Side-chain changes in a nanobody designed against RimM

Target, ribosome maturation factor RimM from Actinomycetota: MKLLEVARIGKAHGLKGEVSVHLISNVSERVESGSVLYLKDEREMLVKSSKQHKQHHLVLFEGVESRTAADALVGELLFGLPIDDSEIMWAHELIGSSVLDGDGTTIGEVVAIETNPASDLLVLKGGAMIPLTFVVEQKDRMILVDIPHGLLEEGTNED

Starting nanobody (VHH): QVQLQESGGGLVQPGGSLRLSCAASGFILDTVPSYWVRQAPEKGLEWVSTIEIGDGGTYYKDSVKGRFTVSRDNAKNTLYLQMNSLKPEDAAQYYCATLSSGIGFYRIYRGQGTQVTVSS

In silico complex, binder last:
């Protein structure tokens, strides 16, 4: 199932099971009453009610009916179905892809993706690491990147 | 409503300055990596600058390093690109973008963009 990170559960609010929910993506409709969200283990979380409060939402989920139940959810990530398939980069398609620079020169093959708090990294054969935010286009097992000078220079250059 | 809205583009002479803004609504911008890309007519997308989550740092394309500064104002939930010493080759539609994570995939969100024109 194609599940996107859309929010993070902050803290419990009140005694009736409400939690604060902090949106991560630019899709606000995901937390409206009747919306279905998922936890990382893909367990369904039905939104019973939602009220916007500043930069957060106060959300009551089906089956979360006490402060104790709400506290158990603190810190969990919430996932939702993507609205459309545009701009999606599948990890299993990134791994094994050829990486090209802005001149069209092949610079390496992705062998892994490394989790990084700031920005996840493509790990190339040979050890070079490229943050995913440098990816300009992904298509047909090719990844076009645009990167700072010197990041991928070979160690044999003298200047 | 959750969206990215760029603004601050316009017409400027070579050597001039512009400040682009990208206002995020409905989510907290400092929860995802953010960056600027641009596209000149009949050309592909070009990465310009990245600002990482928290204190993770900033990165710039070599051709803009020293002239452009990316920043984020968390209180205003807004990403900025200060562009100084503008050149004709900087003329493009500028987009802010964010990178979201899913289970086994990543998704790029971009706004509608703002036009920067540099002419003498």
């Amino acid at each position: 199932m194609k599940l996107l990170e859309v929010a993070r559960i902050g803290k419990a609010h009140g005694l009736k099971g409400e939690v604060s929910v902090h949106l991560i993506s630019n899709v606000s409709e995901r937390v409206e009453s009747g919306s279905v969200l998922y936890l990382k283990d893909e367990r369904e979380m039905l939104v019973k009610s939602s009220k916007q409060h500043k930069q957060h939402h106060l959300v009551l989920f089906e089956g979360v009916e006490s402060r104790t139940a709400a506290d158990a959810l603190v810190g969990e990530l919430l996932f939702g179905l993507p609205i459309d398939d545009s701009e999606i980069m599948w990890a299993h398609e990134l791994i094994g892809s050829s990486v090209l620079d802005g001149d069209g020169t092949t610079i390496g093959e992705v062998v892994a993706i490394e989790t990084n708090p700031a920005s996840d990294l493509l790990v190339l054969k040979g050890g070079a690491m490229i943050p995913l935010t440098f990816v300009v286009e992904q298509k047909d097992r090719m990844i076009l990147v645009d990167i700072p000078h010197g990041l991928l220079e070979e160690g044999t250059n003298e200047d | 409503q959750v969206q990215l809205q760029e603004s601050g583009g316009g017409l400027v002479q070579p050597g001039g300055s512009l400040r682009l803004s990208c206002a995020a609504s409905g989510f907290i911008l400092d929860t995802v990596p953010s960056y600027w890309v641009r596209q000149a007519p009949e050309k592909g997308l070009e990465w310009v600058s990245t600002i990482e989550i928290g204190d993770g740092g900033t990165y710039y394309k070599d051709s803009v390093k020293g002239r452009f500064t990316v920043s984020r104002d968390n209180a205003k939930n807004t990403l900025y690109l200060q562009m100084n010493s503008l050149k004709p080759e900087d003329a493009a539609q500028y987009y802010c973008a964010t990178l979201s994570s899913g289970i086994g995939f990543y998704r790029i969100y971009r706004g509608q963009g703002t036009q920067v024109t540099v002419s003498s």

The nanobody's CDR3 loop initially ran along RimM Glu87 to Ala91, pairing backbone to backbone. CDR1 lay against target Thr133, while framework Trp47 rested on target Phe134 and Pro148. All structures and binding outcomes here came from computation rather than experiment. Numbering is sequential along each chain, not by an antibody scheme, and every change was in the binder.

Round 1. Tyr35Trp, Gly104Lys and Arg107Thr were combined. Tyr35 had touched target Thr133, Gly104 had bonded to the backbone of target Ala91, and Arg107 had formed a salt bridge with target Asp84. The prediction was a far worse binder. No reliable pose emerged, so the cause could not be traced, and the starting design was kept.

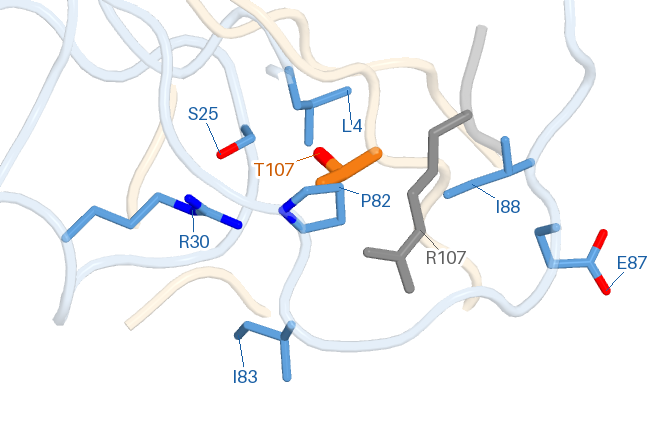
Arg107Thr is overlaid on the earlier pose near RimM Leu4, Glu87 and Ile88, with the old side chain gray, the new one orange and the target blue. These views use one predicted model apiece and draw its polar contacts as dashes; the text follows the consensus of the predictions, so the two can differ.

Round 2. The changes were Asp55Gly, Phe105Tyr and Ile108Val. Asp55 had no stable contact, Phe105 had packed against target Lys2 to Leu4, Pro82, Ile88 and Trp90, and Ile108 against target Met89. The set shifted predicted binding favorably and was carried forward. The pose moved, with Tyr105 retaining only target Ile88 and Trp90, and binder Tyr106 replacing residue 108 against target Met89. These contacts, mostly losses, did not explain the gain.

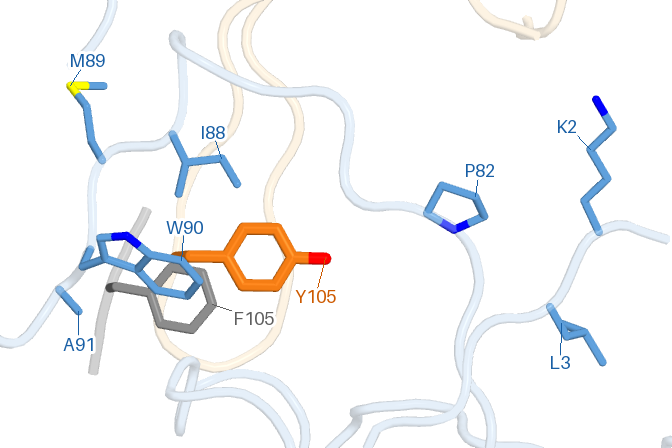
Phe105Tyr is shown with RimM Lys2, Leu3, Ile88 and Trp90.

Round 3. Ile103Val, Gly104Ala and Val108Ile altered a residue with no lasting partner and those bonded to the backbone of target Ala91 and Glu87, respectively. As modelled, the variant plausibly bound worse than the best design so far, and it was dropped. The backbone bonds survived a pose shift and Ile108 regained target Met89, leaving no evident cause.

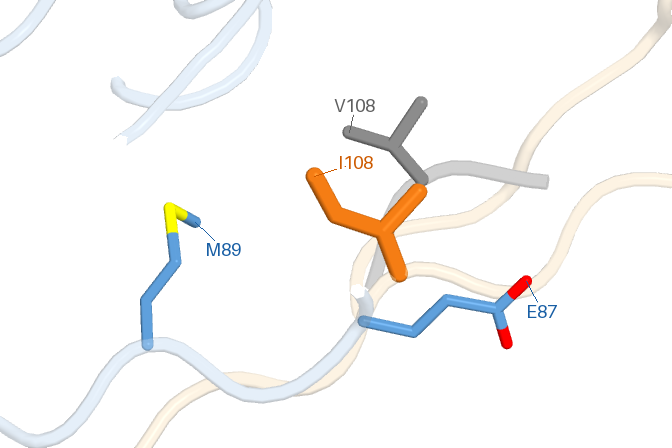
Val108Ile is shown with RimM Glu87 and Met89.

Round 4. Ile53Ala, Ile103Pro and Tyr105Ala were applied. Ile53 had grazed target Pro117, Ile103 had been unengaged, and Tyr105 had lain against target Ile88 and Trp90. The computed interaction suffered, and the changes were discarded. Ala105 still reached Trp90 but not Ile88, suggesting that a methyl group covered this hydrophobic patch less well than a ring, although the other changes may have contributed.

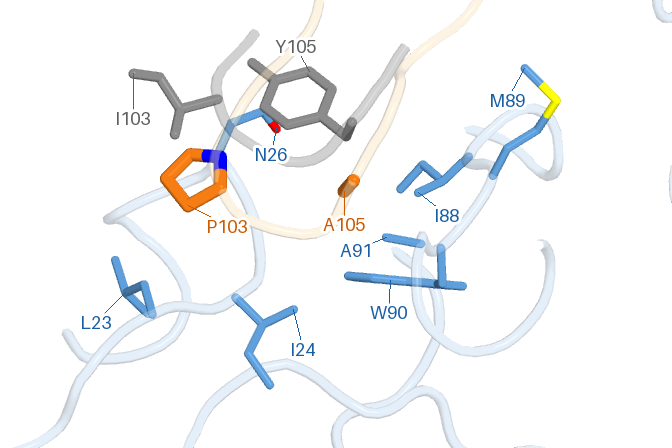
Tyr105Ala and Ile103Pro appear with RimM Asn26, Ile88 and Trp90.

Round 5. Ile53Leu, at the edge of target Pro117, accompanied the reversions Tyr105Phe, beside target Ile88 and Trp90, and Val108Ile, beside target Glu87. Predicted affinity held roughly steady, and the best design so far stood. In a shifted pose, contacts with target Lys2 to Glu5 returned, as did Ile108's contact with target Met89. Engaging RimM's N-terminus thus appeared to offer little net benefit.

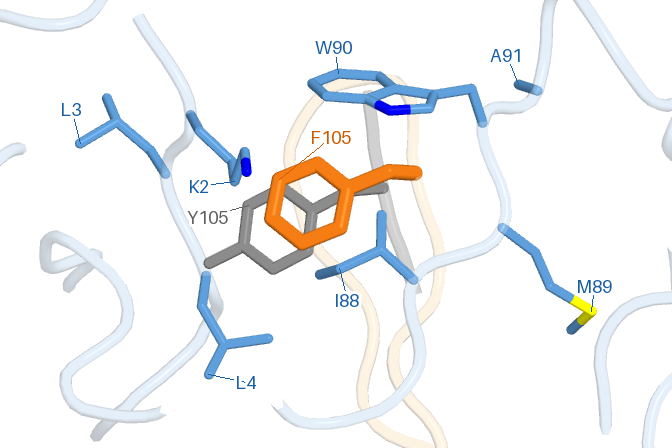
Tyr105Phe is shown near RimM Leu3, Leu4, Ile88 and Trp90, with the old binder overlaid on the new pose.

Round 6. Ile53Leu, Ile103Leu and Gly104Arg were tested. Of the old residues, only Gly104 had a firm contact, its backbone bond to target Ala91. The result was a worse predicted binder, which was set aside. The pose moved, and Arg104 kept that bond without adding a side-chain contact. An unpaired charge may have been costly, but its effect was not isolated.

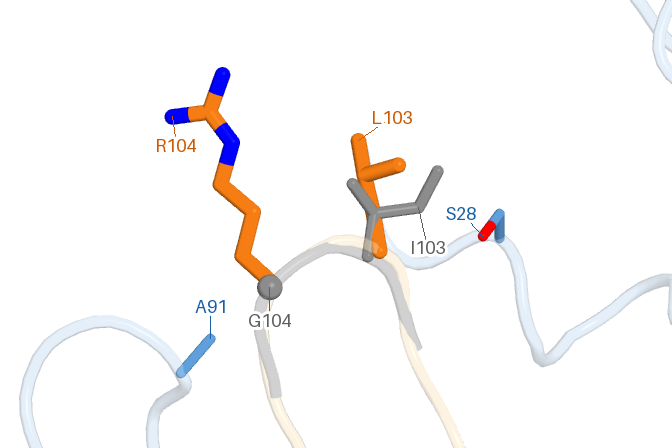
Gly104Arg and Ile103Leu are shown near RimM Ser28 and Ala91, with the old binder overlaid on the new pose.

Round 7. Gly102Tyr, Ile103Pro and Gly104Phe replaced a stretch whose only persistent contact was the backbone bond to target Ala91. Together they moved computed binding in a favorable direction and were adopted. In the new pose, Tyr102 lay against target Glu29 and hydrogen-bonded to target Glu32, Pro103 brushed target Ser28, and Phe104 packed against target Asn26 and Trp90. Binder Tyr105 also gained contacts with target Val27 to Glu29. The rings probably covered surface that glycine could not, and proline may have stiffened the loop.

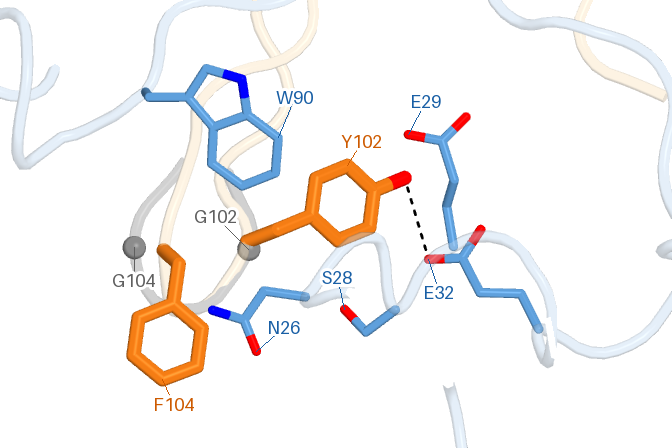
Gly104Phe and Gly102Tyr are shown near RimM Asn26, Glu29, Glu32 and Trp90, with the old binder overlaid on the new pose.

Round 8. The changes were Leu99Ile, Tyr105Asp and Tyr106Arg. Leu99 had touched target Leu132, and Tyr105 had spanned target Val27, Glu29, Ile88 and Trp90. Tyr106 had sat among target Met89, Leu94, Ile113 and Leu132, hydrogen-bonding to target Asp120. By prediction, this variant plausibly bound far worse, and it was rejected. It could not be placed with confidence, perhaps because charges had replaced rings in largely hydrophobic surroundings.

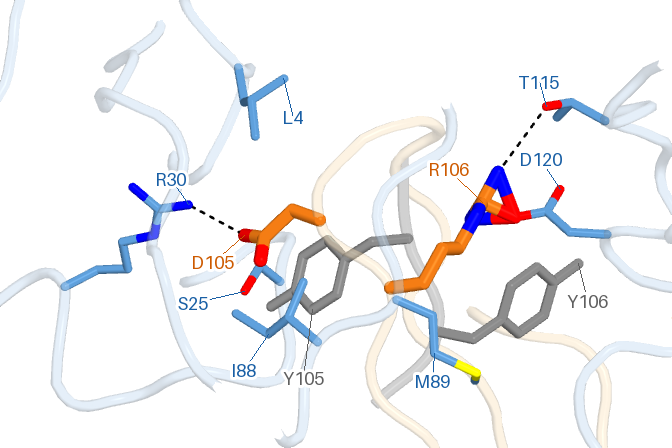
Tyr106Arg and Tyr105Asp appear with RimM Ile88, Met89 and Asp120.

Round 9. Tyr102Gly, Phe104Gly and Tyr105Phe reverted residues that had together engaged target Asn26 to Glu29, Glu32, Ile88 and Trp90. The modelled interaction weakened, so the reversions were not kept. Gly102 lost contact, Gly104 retained only its backbone bond, and Phe105 held just target Ile88 and Trp90. Lost ring packing and the missing tyrosine hydroxyls were both plausible causes.

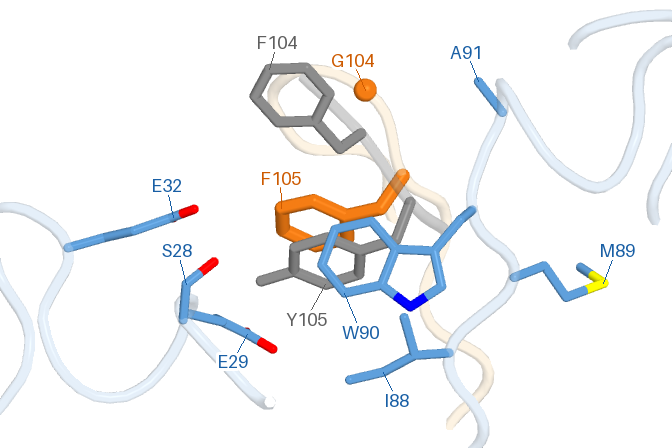
Tyr105Phe and Phe104Gly appear with RimM Glu29, Ile88 and Trp90.

Round 10. Thr50Arg, Ile53Leu and Phe104Arg were introduced. Thr50 had touched target Thr133, Ile53 had skimmed target Pro117, and Phe104 had covered target Asn26 and Trp90. Expected affinity fell sharply, and the set was dropped. Arg50 added contacts with target Pro131 and Phe134, but the pose shifted, Arg104 lacked the ring's packing, and binder Tyr102 left target Glu29 and Glu32. The CDR3 losses probably outweighed the additions.

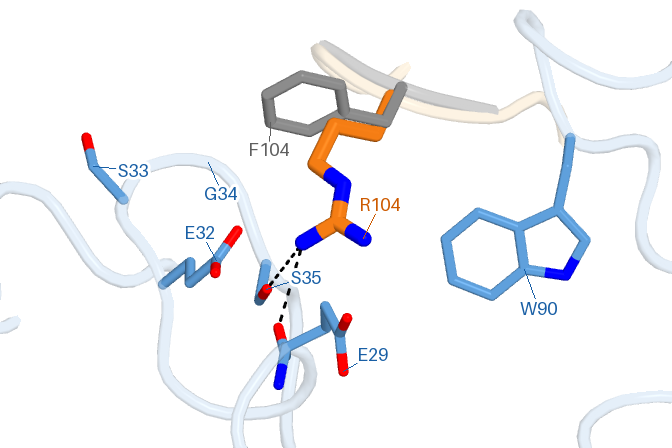
Phe104Arg is shown near RimM Glu29, Glu32 and Trp90, with the old binder overlaid on the new pose.

Round 11. Tyr35Phe, Tyr105Pro and Arg107Lys were combined. Tyr35 had rested on target Thr133, Tyr105 had bridged target Glu29 and Trp90, and Arg107 by now had salt bridges to target Glu29 and Glu87. A much worse binder was predicted, with no dependable pose, and it was discarded. Proline removed the aromatic ring and may have distorted the adjacent backbone pairing, though the conservative changes could also have mattered.

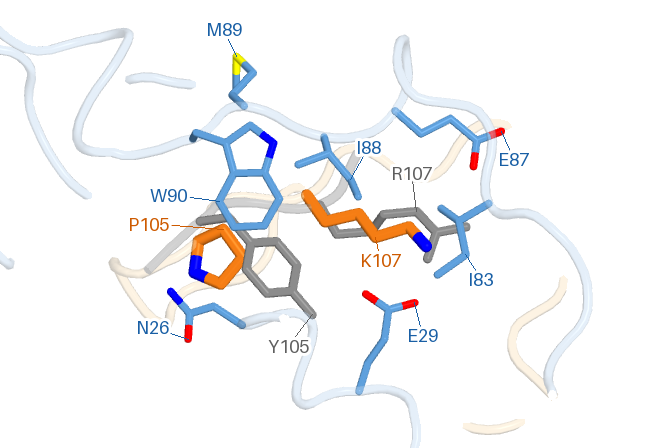
Tyr105Pro and Arg107Lys are overlaid on the earlier pose near RimM Glu29, Glu87, Ile88 and Trp90.

Round 12. Glu52Asp, Tyr102Gly and Tyr105Gly were tested. Glu52 had touched target Ala118, while the tyrosines had engaged target Val27 to Glu29, Glu32, Ile88 and Trp90. Placed in the best design so far, the changes shifted predicted binding very unfavorably and were rejected. Asp52 kept its contact in an altered pose, but Gly102 disengaged and Gly105 only grazed target Met89 and Ala91. Lost packing and a more flexible loop were likely reasons.

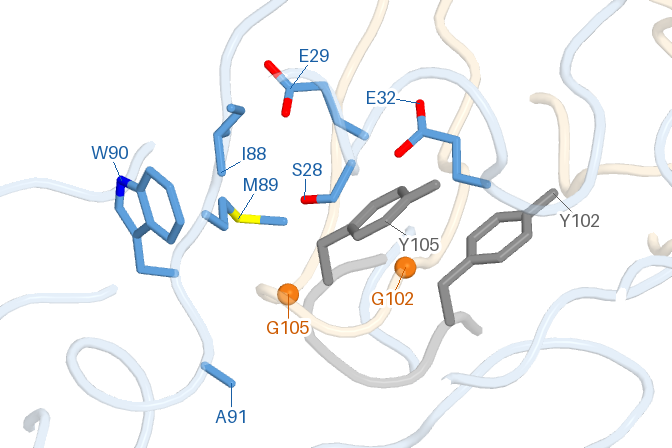
Tyr105Gly and Tyr102Gly appear with RimM Glu29, Glu32, Ile88 and Trp90.

Round 13. Leu99Gln, Arg107Lys and Val108Gln were applied. Leu99 had met target Leu132, Arg107 had paired with target Glu29 and Glu87, and Val108 had bonded to the latter's backbone. The variant plausibly bound far worse, as computed, and was not retained. No trustworthy pose was obtained, so a polar group at the leucine contact and lysine's shorter reach remained only possible explanations.

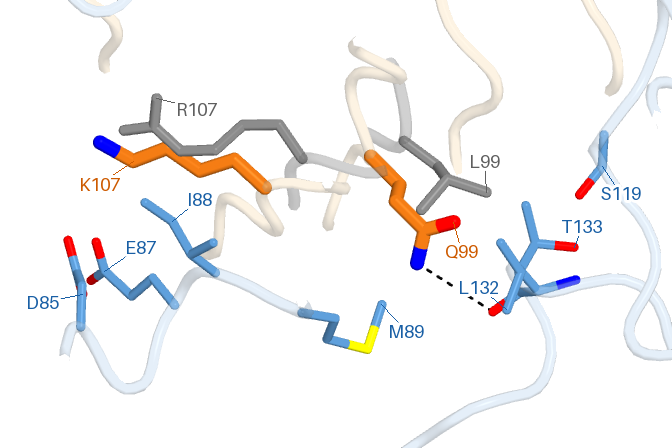
Arg107Lys and Leu99Gln appear with RimM Glu87, Leu132 and Thr133.

Round 14. Tyr35Leu, Ile53Phe and Leu99Thr replaced residues touching target Thr133, Pro117 (faintly) and Leu132, respectively. The predicted interaction suffered greatly, and the best design so far was unchanged. The pose was too uncertain to interpret, although smaller side chains at binder positions 35 and 99 may have left target Leu132 and Thr133 poorly covered.

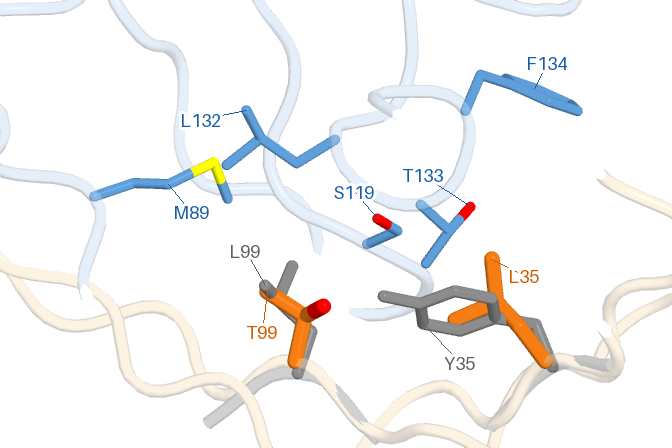
Leu99Thr and Tyr35Leu are overlaid on the earlier pose near RimM Leu132, Thr133 and Phe134.

Round 15. The changes were Ser100Gln, Ser101Asn and Tyr109Arg. Ser100 had no regular partner, Ser101 had just reached target Asp120, and Tyr109 had hydrogen-bonded to target Glu29. Predicted affinity rose, and the set was kept. Gln100 hydrogen-bonded to target Glu32 and Asn101 to target Asp120, while Arg109 formed a salt bridge with target Glu29. Longer hydrogen-bond donors and a positive charge probably suited these carboxylates, though no single change could be credited.

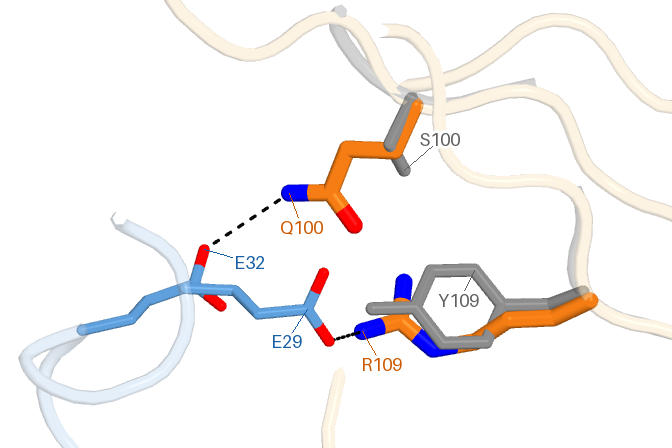
Tyr109Arg and Ser100Gln appear with RimM Glu29 and Glu32.

The round 15 design was the best overall, with a confidently modelled interface and far better predicted binding than the start. It carried Asp55Gly, Ser100Gln, Ser101Asn, Gly102Tyr, Ile103Pro, Gly104Phe, Phe105Tyr, Ile108Val and Tyr109Arg.

Final sequence: QVQLQESGGGLVQPGGSLRLSCAASGFILDTVPSYWVRQAPEKGLEWVSTIEIGGGGTYYKDSVKGRFTVSRDNAKNTLYLQMNSLKPEDAAQYYCATLQNYPFYYRVRRGQGTQVTVSS

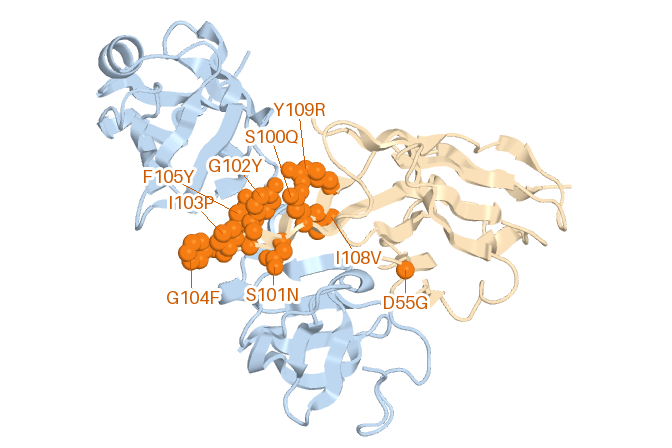
The final complex is shown with RimM pale blue, the binder pale orange and side chains differing from the start as orange spheres.

The predictions favored a CDR3 that paired with the backbone of RimM Glu87 to Ala91 and presented aromatic side chains. Binder Phe104 and Tyr105 covered target Trp90, and Tyr106 occupied the hydrophobic patch around target Leu94, Ile113 and Leu132. Around this core, they favored hydrogen-bond donors at binder positions 100 to 102 and arginines at 107 and 109, facing target Glu29, Glu32, Glu87 and Asp120. Binder Tyr35 and Leu99 were best retained against target Leu132 and Thr133, while the framework contacts of Trp47, Lys61 and Asp62 went untested. Although changes were always assessed in groups, the predictions argued against charged residues at binder positions 104 to 106, small residues or proline at 105, and replacement of Arg107.